# Designing a nanobody against an archaeal Nmd3 domain

The target is the Nmd3 N-terminal domain-containing protein from Archaeoglobus.

Target sequence: MKANSVKHPAIIQLRGEVGDRVEEVLKIVEKTCSDFEVENDDGVNIYVSDVNEARKVISKIKRVARVSVKMSTKYAGLRRGRVRTLFVYCVRFGYDN

Starting nanobody, numbered sequentially: QVQLQESGGGLVQAGGSLRLSCAASGNISSMPFMGWYRQAPGKEREFVASITYYGLTQYADSVKGRFTISRDNAKNTVYLQMNSLKPEDTAVYYCAVGLIWSRGGPNPPSYWGQGTQVTVSS

Computed backbone of the complex, before any changes:
């Protein structure tokens, strides 16, 4: 029984000096994820239906770019008595530190 | 408020080519994709192709290899080059603009054009 009923429980946030890398990341997402949504709301947000697929995307990004990754969780409310939790991966492009 | 103006439809023989254009005006700079859908008589509207502001494209399997979507961000215009046309491609083609890009096109586009008829004769 999963405790999380969110359709897209993983969010990959592209932040920092992303520049032209957005297209490269979106190609990785398209190849890796079975179901995703992308929006640009003060930065690129990529919603992914499978947390393991999101982690694979992040791993592939690390092979082609210097990034830092910070994971957190965000409460997304209740739906039909179940807690909705988002796993947020902030991927910051640019300098090593 | 966004307005979409399609052009380039018409009658063409099988094996021929057409190029559709869709010019967008209004406040579209926040929208991450533009695309094309089509609807044949008696069928549901179906996704054809989409392109993001960043140039990433998606195509329906039925048109892959034959159709090419492109966009001119300076003119807010999207193009659909349709080659090797088949009678099955006969439909009204709709330009669409949306905020969310996903596999197989957006959940409902925010704006639609009026449509342009493409008829492919055998």
């Amino acid at each position: 029984m999963k405790a999380n009923s969110v359709k897209h429980p993983a969010i990959i946030q592209l932040r920092g000096e992303v520049g032209d890398r957005v297209e490269e990341v979106l190609k990785i997402v398209e190849k890796t994820c079975s179901d995703f949504e992308v929006e640009n709301d003060d930065g690129v947000n990529i919603y992914v239906s499978d947390v393991n697929e999101a982690r694979k995307v992040i791993s592939k990004i690390k092979r082609v770019a210097r990034v830092s990754v910070k994971m957190s969780t965000k409460y997304a409310g209740l739906r039909r008595g179940r807690v909705r939790t988002l796993f947020v991966y902030c991927v910051r492009f640019g300098y090593d530190n | 408020q966004v307005q979409l103006q399609e052009s380039g439809g018409g009658l063409v023989q099988a094996g021929g080519s057409l190029r559709l254009s869709c010019a967008a005006s209004g406040n579209i700079s926040s929208m991450p994709f533009m695309g094309w859908y089509r609807q044949a008589p008696g069928k549901e509207r179906e996704f054809v192709a989409s392109i993001t502001y960043y140039g990433l494209t998606q195509y329906a399997d039925s048109v892959k290899g034959r159709f090419t979507i492109s966009r001119d961000n300076a003119k807010n215009t999207v193009y659909l080059q349709m080659n090797s046309l088949k009678p099955e491609d006969t439909a009204v083609y709709y330009c669409a603009v949306g905020l969310i890009w996903s596999r197989g096109g957006p959940n409902p586009p925010s704006y639609w054009g009026q449509g342009t008829q493409v008829t492919v004769s055998s």

All structures and binding outcomes here are computed predictions, with no affinity measurements behind them.

## Trial 1

With W101N and R103K in the nanobody's CDR3 loop, predicted binding is weaker than for the starting design, the current lead. An aromatic ring gives way to a small amide, while position 103 stays positive. Neither design is placed reliably on the target, so contacts cannot explain the difference.

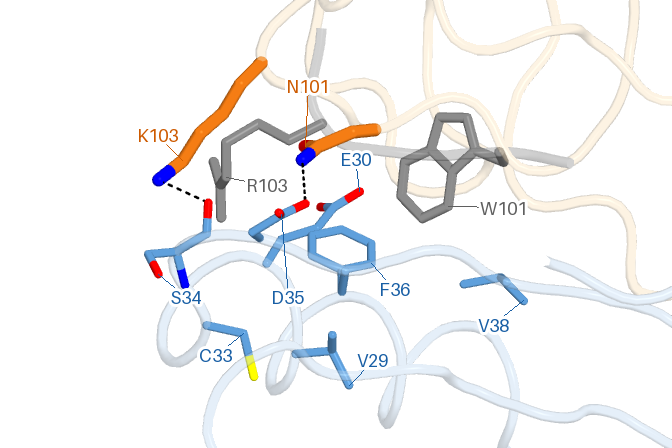
W101N and R103K, with old side chains gray, new ones orange, and target residues including D35, F36 and V38 blue. Each close-up shows one of several predicted models, with close polar atoms joined by dashes; some don't hold up in repeat predictions, and the text doesn't count them.

## Trial 2

The CDR3 mutations W101F and P108E are disfavored by the calculation. One shrinks an aromatic ring, and the other replaces rigid proline with a flexible acid. The binding position remains uncertain.

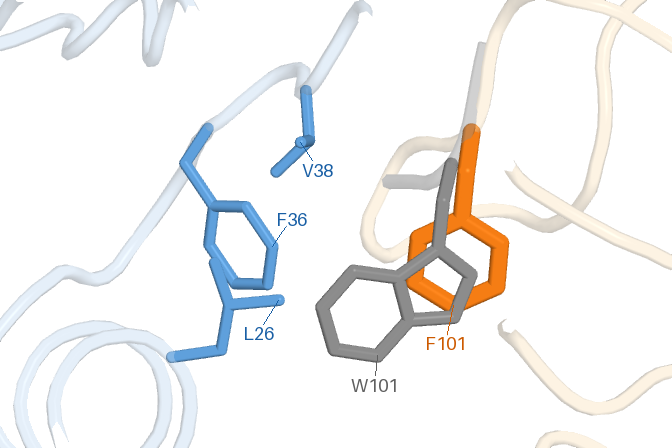
W101F with target L26, F36 and V38.

## Trial 3

Combining L56N in CDR2 with S102W and N107L in CDR3 is expected to hurt. CDR2 becomes more polar and CDR3 more hydrophobic, but no dependable interface emerges.

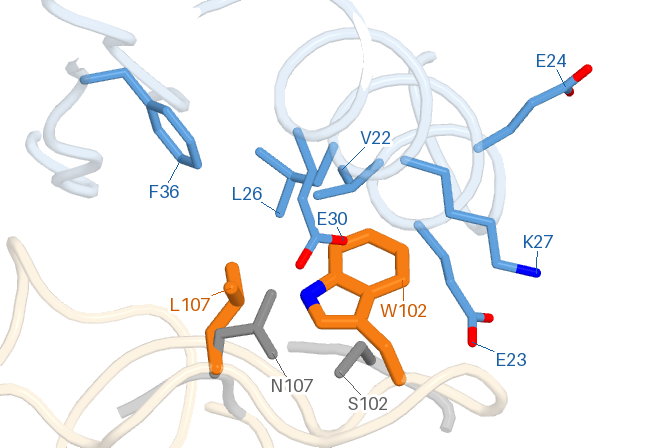
S102W and N107L with target E23, L26 and F36, the old binder overlaid on the new pose.

## Trial 4

L56Y and I100Y reduce predicted binding. Both replace an aliphatic side chain with a larger aromatic one, and the model still cannot settle on an orientation.

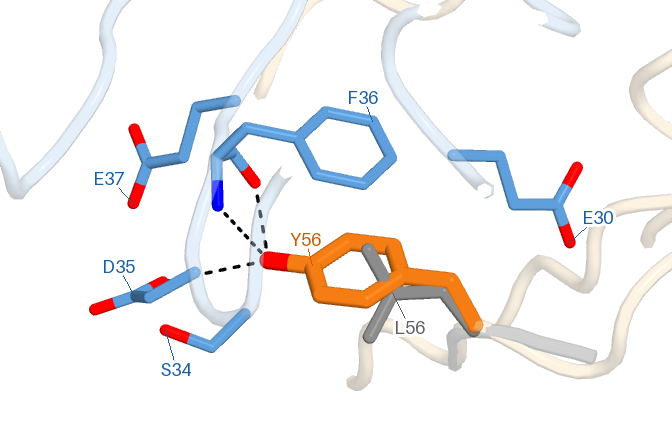
L56Y with target E30, D35 and F36, the old binder overlaid on the new pose.

## Trial 5

Together, Y54S, S102T and N107K are predicted to be deleterious. CDR2 loses a ring, while CDR3 gains a methyl group and a positive charge. There are no trustworthy contacts to compare.

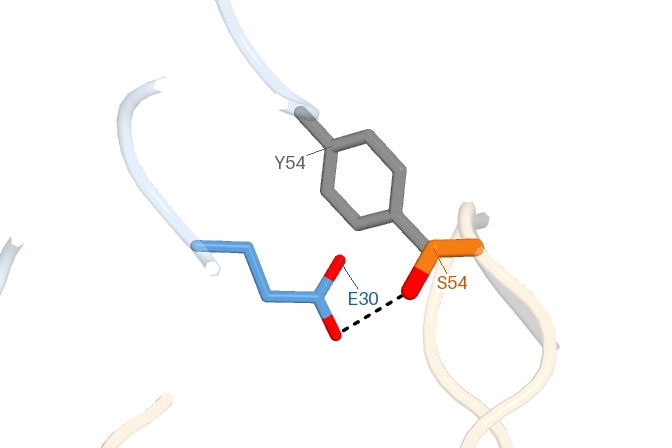
Y54S with target E30, the old binder overlaid on the new pose.

## Trial 6

With I100L, W101V and R103N, predicted binding is weaker. This stretch of CDR3 loses bulk and a charge, and the nanobody's placement stays unresolved.

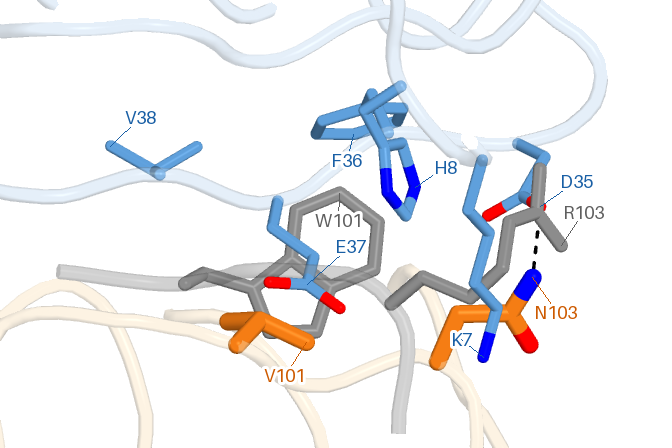
R103N and W101V with target D35, F36 and V38, the old binder overlaid on the new pose.

## Trial 7

Pairing L56S with W101F is expected to hurt. Both reduce hydrophobic surface, but without a reliable complex the cause is unclear.

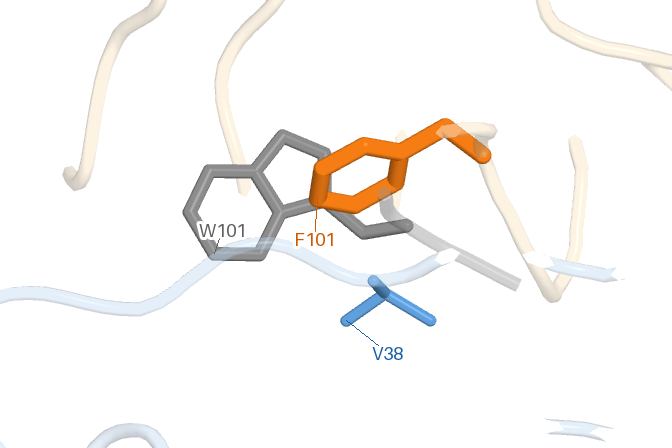
W101F with target V38, the old binder overlaid on the new pose.

## Trial 8

The calculation disfavors L56Y with T57K. Adding a ring and a positive charge to CDR2 yields no well-defined interface, and the starting design remains the current lead.

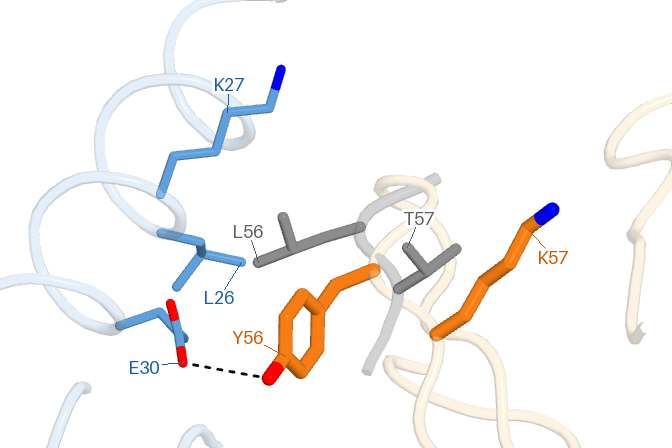
L56Y and T57K with target L26, K27 and E30.

## Trial 9

With M31L in CDR1 and R103N and G104S in CDR3, predicted binding is much stronger. This variant becomes the current lead.

The nanobody now has a defined position. Its N103 hydrogen-bonds to the backbone of target S34 and F36 and rests against D35 and F36. Main-chain hydrogen bonds also join binder N103 to target F36 and binder W101 to target V38, so CDR3 runs along a target strand. Asparagine's short amide can both donate and accept hydrogen bonds, which suits exposed backbone.

Binder S104 only grazes target D35, and binder L31 makes no lasting contact. N103 therefore looks like the main contributor, but this is an inference: three residues change at once, and R103N also appears in the disfavored variant of trial 6.

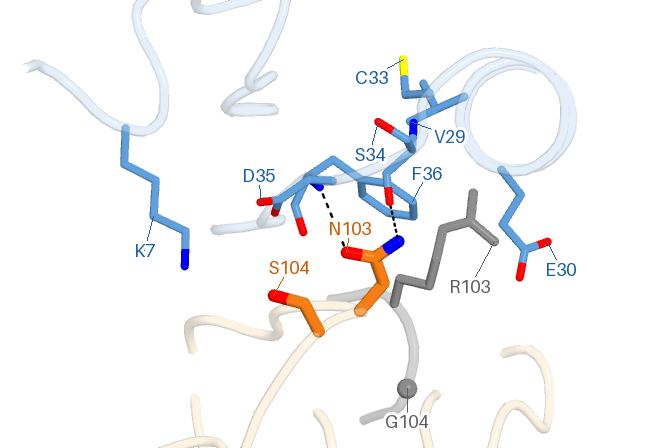
R103N and G104S with target S34, D35 and F36.

## Trial 10

L56K, S102K and N103F greatly reduce predicted binding. In the current lead, L56 touches target E30 and S102 touches target E37, so lysines might seem complementary. Phenylalanine, however, cannot make the side-chain hydrogen bonds of N103. That loss may be why the complex becomes uncertain, though the lysines could also contribute.

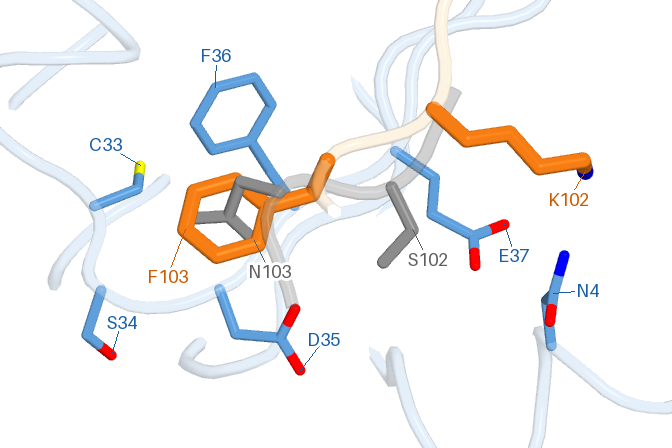
N103F and S102K with target S34, F36 and E37.

## Trial 11

The combination Y54K, L99S and S104T is predicted to be strongly deleterious. Binder Y54 lies against E23 and L26 on a target helix, while binder L99 and S104 lightly brush the strand. The variant has no reliable placement. Removing the ring gives up the most substantial of these contacts, but the three effects cannot be separated here.

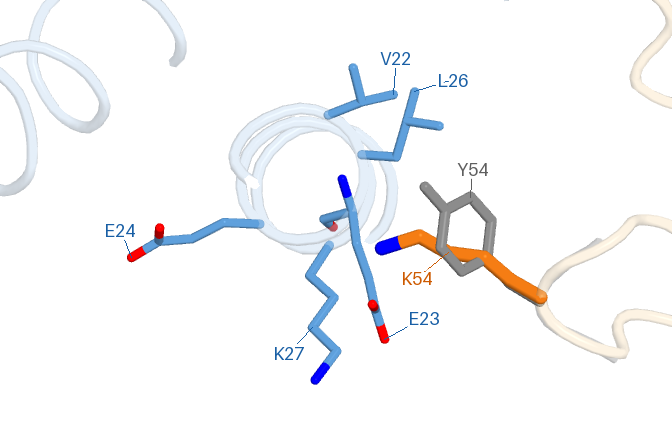
Y54K with target E23, L26 and K27, the variant overlaid on the earlier pose.

## Trial 12

With Y54W, L99M and S102R, predicted binding is essentially unchanged, and the current lead stays.

Where tyrosine meets target E23 and L26, tryptophan reaches V22, L26, V38, N40 and V44. Binder R102 adds a salt bridge to target E37, and binder M99 remains peripheral. Meanwhile, binder I100 loses its contact with target E39. Gains and losses may cancel, showing that a new salt bridge and broader packing do not guarantee a better design.

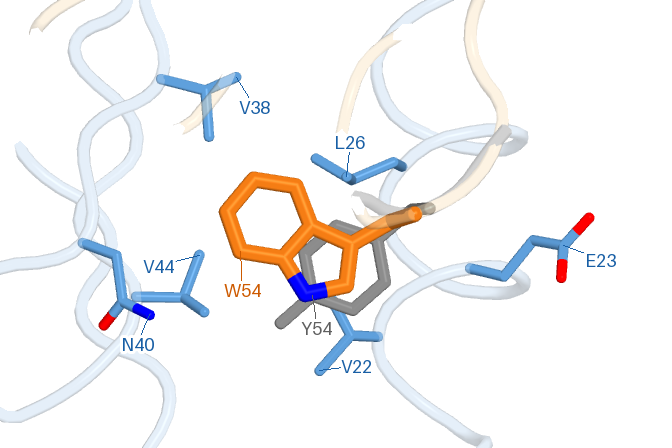
Y54W with target V22, L26, V38 and V44, the old binder overlaid on the new pose.

## Trial 13

L99I with W101G is expected to hurt considerably. L99 makes only light contact, but W101 presses against target F36 and bonds through its backbone to target V38. Glycine removes the ring and loosens the main chain, a plausible reason why the modelled complex loses its definition.

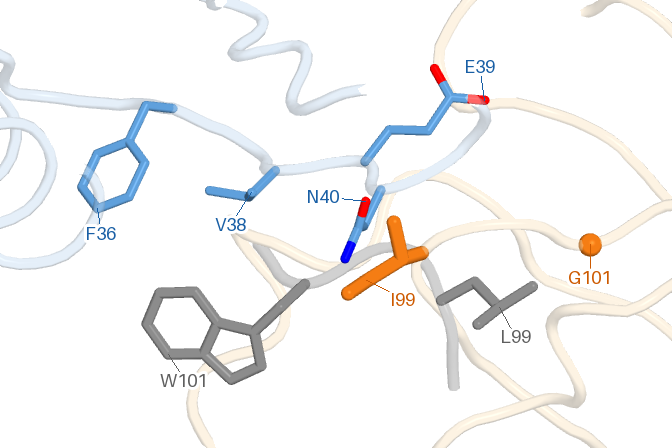
L99I and W101G with target F36, V38, E39 and N40.

## Trial 14

Predicted binding is far weaker with L56I and I100M. Binder L56 contacts target E30, and binder I100 lies across target E37 and E39. Both positions stay hydrophobic, yet the placement becomes unreliable. Isoleucine's branched shape favors an extended backbone and may matter at position 100, although the contacts do not establish this.

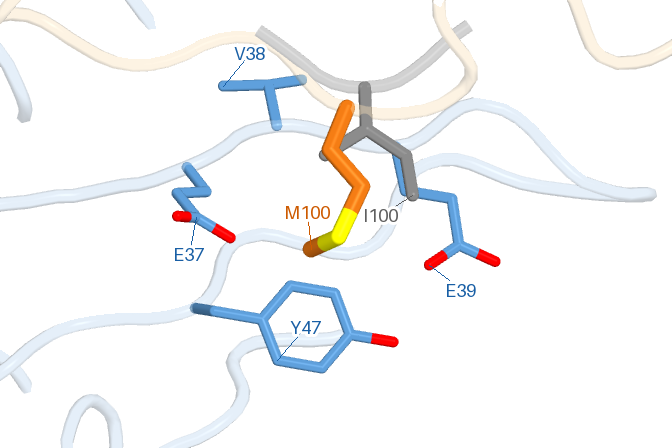
I100M with target E37, E39 and Y47.

## Trial 15

L99W, I100M and N103R are strongly disfavored by the calculation. They enlarge a peripheral residue, alter the side chain over target E37 and E39, and remove the amide that bonds to target S34 and F36. No dependable interface remains, and any of the three could be responsible.

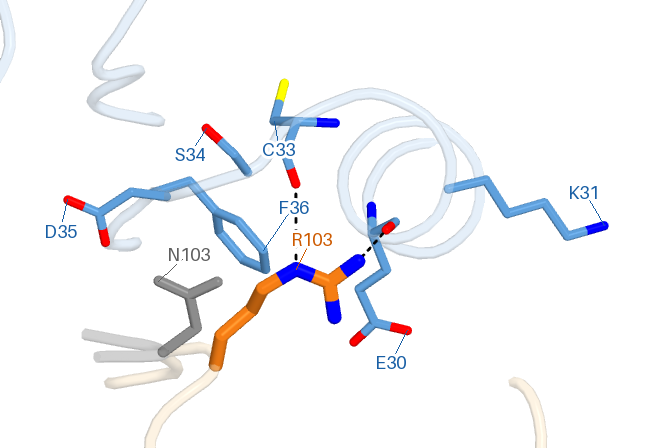
N103R with target S34, D35 and F36.

## Trial 16

L31D and N103M sharply reduce predicted binding, leaving the orientation uncertain. Binder L31 has no steady partner, whereas methionine cannot reproduce the amide hydrogen bonds of N103. Phenylalanine, arginine and methionine at 103 all accompany large losses, suggesting a need for asparagine, though none is tested alone.

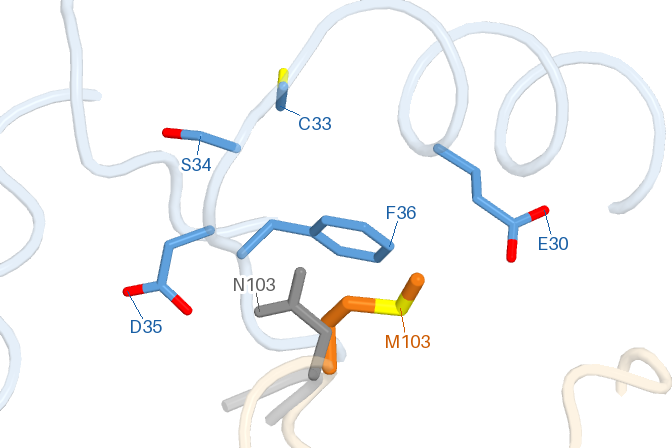
N103M with target S34, D35 and F36.

## Trial 17

Y54K alone makes predicted binding much weaker. The contacts of Y54 with target E23 and L26 give way to an unresolved complex. Lysine could in principle pair with E23, but this site appears to need a broad ring against L26 more than a complementary charge. This mutation could by itself account for the loss in trial 11.

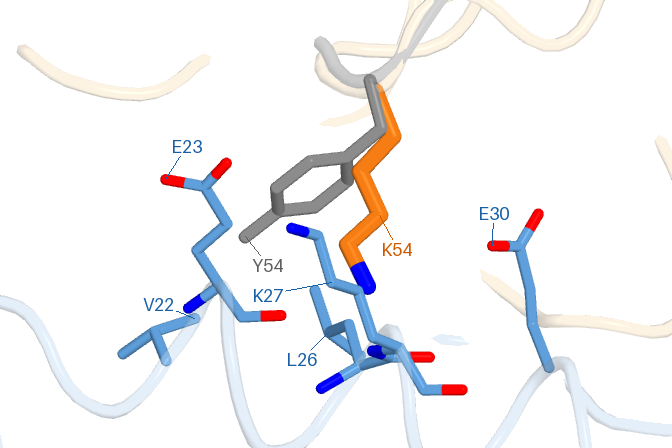
Y54K with target E23, L26 and K27, the variant overlaid on the earlier pose.

## Trial 18

L56S alone is predicted to be beneficial, and the variant becomes the current lead.

Leucine's contact with target E30 disappears, and serine makes no steady replacement. The gains lie elsewhere: binder S30 forms a backbone hydrogen bond to target N40, and binder Y53 settles against target V22 and E23. The smaller side chain may let the loops seat better. The same mutation accompanies a predicted loss in trial 7, where it is paired with W101F in the starting design.

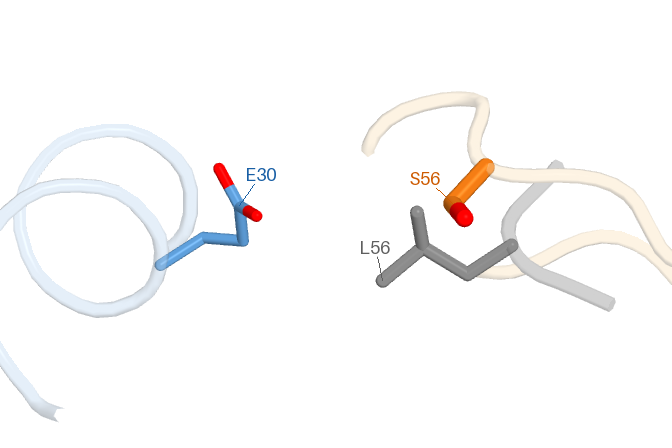
L56S with target E30.

## Trial 19

With Y54W and G105E, predicted binding is greatly improved, and both mutations are kept.

In the current lead, Y54 touches target L26, K27 and E30. Tryptophan keeps these contacts, extends to F36 and V38, and hydrogen-bonds to E30, so it spans helix and strand. Binder E105 forms a salt bridge with target loop residue K7, where glycine has no lasting contact.

New hydrogen bonds also link the backbone of binder S29 to target N40, binder S56 to target E30, and binder S104 to target K7, while binder Y53 loses contact with target L26. Both mutations plausibly contribute, but neither is isolated. Tryptophan sits differently here than in the neutral variant of trial 12, so its value may depend on its neighbors.

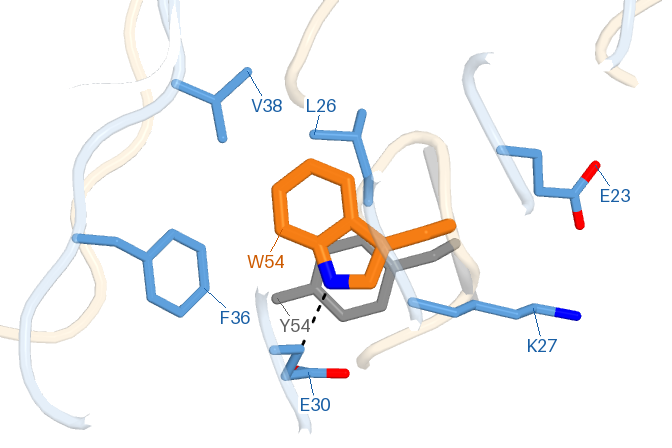
Y54W with target L26, K27, E30, F36 and V38.

## The final design

The trial 19 variant is the best overall, carrying M31L, Y54W, L56S, R103N, G104S and G105E. Its interface is confidently modelled, and its predicted binding is far stronger than that of the starting design.

Final sequence: QVQLQESGGGLVQAGGSLRLSCAASGNISSLPFMGWYRQAPGKEREFVASITYWGSTQYADSVKGRFTISRDNAKNTVYLQMNSLKPEDTAVYYCAVGLIWSNSEPNPPSYWGQGTQVTVSS

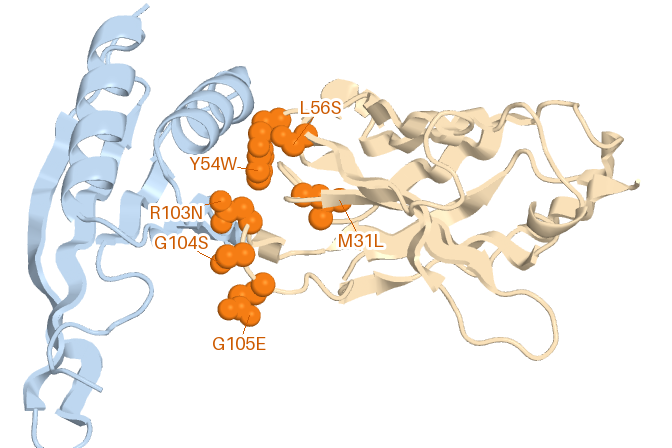
The final complex, with the target pale blue, the binder pale orange, and side chains that differ from the start as orange spheres.

## What the target wants from a binder

The predictions favor a CDR3 that pairs backbone to backbone with the target strand, joining binder L99, W101 and N103 to target N40, V38 and F36. The favored side chains are isoleucine at 100 over target E37 and E39, tryptophan at 101 against target F36, and asparagine at 103 for the backbone of target S34 and F36. Serine at 104 and glutamate at 105 complement target K7.

In CDR2, they favor aromatic residues against the target helix: tyrosine at 53 for V22 and E23, and tryptophan at 54 for L26, K27 and E30, reaching across to F36 and V38. A small serine suits position 56 beside target E30. CDR1 adds backbone hydrogen bonds from S29 and S30 to target N40, with binder P32 resting on target V38 and N40.

The clearest thing to avoid is lysine at 54. Replacing N103, removing the W101 ring and introducing methionine at 100 are also disfavored, though only in combination with other mutations. Despite the site's many acidic residues, no variant that adds a positive charge improves predicted binding; the calculation favors aromatic packing and backbone hydrogen bonds.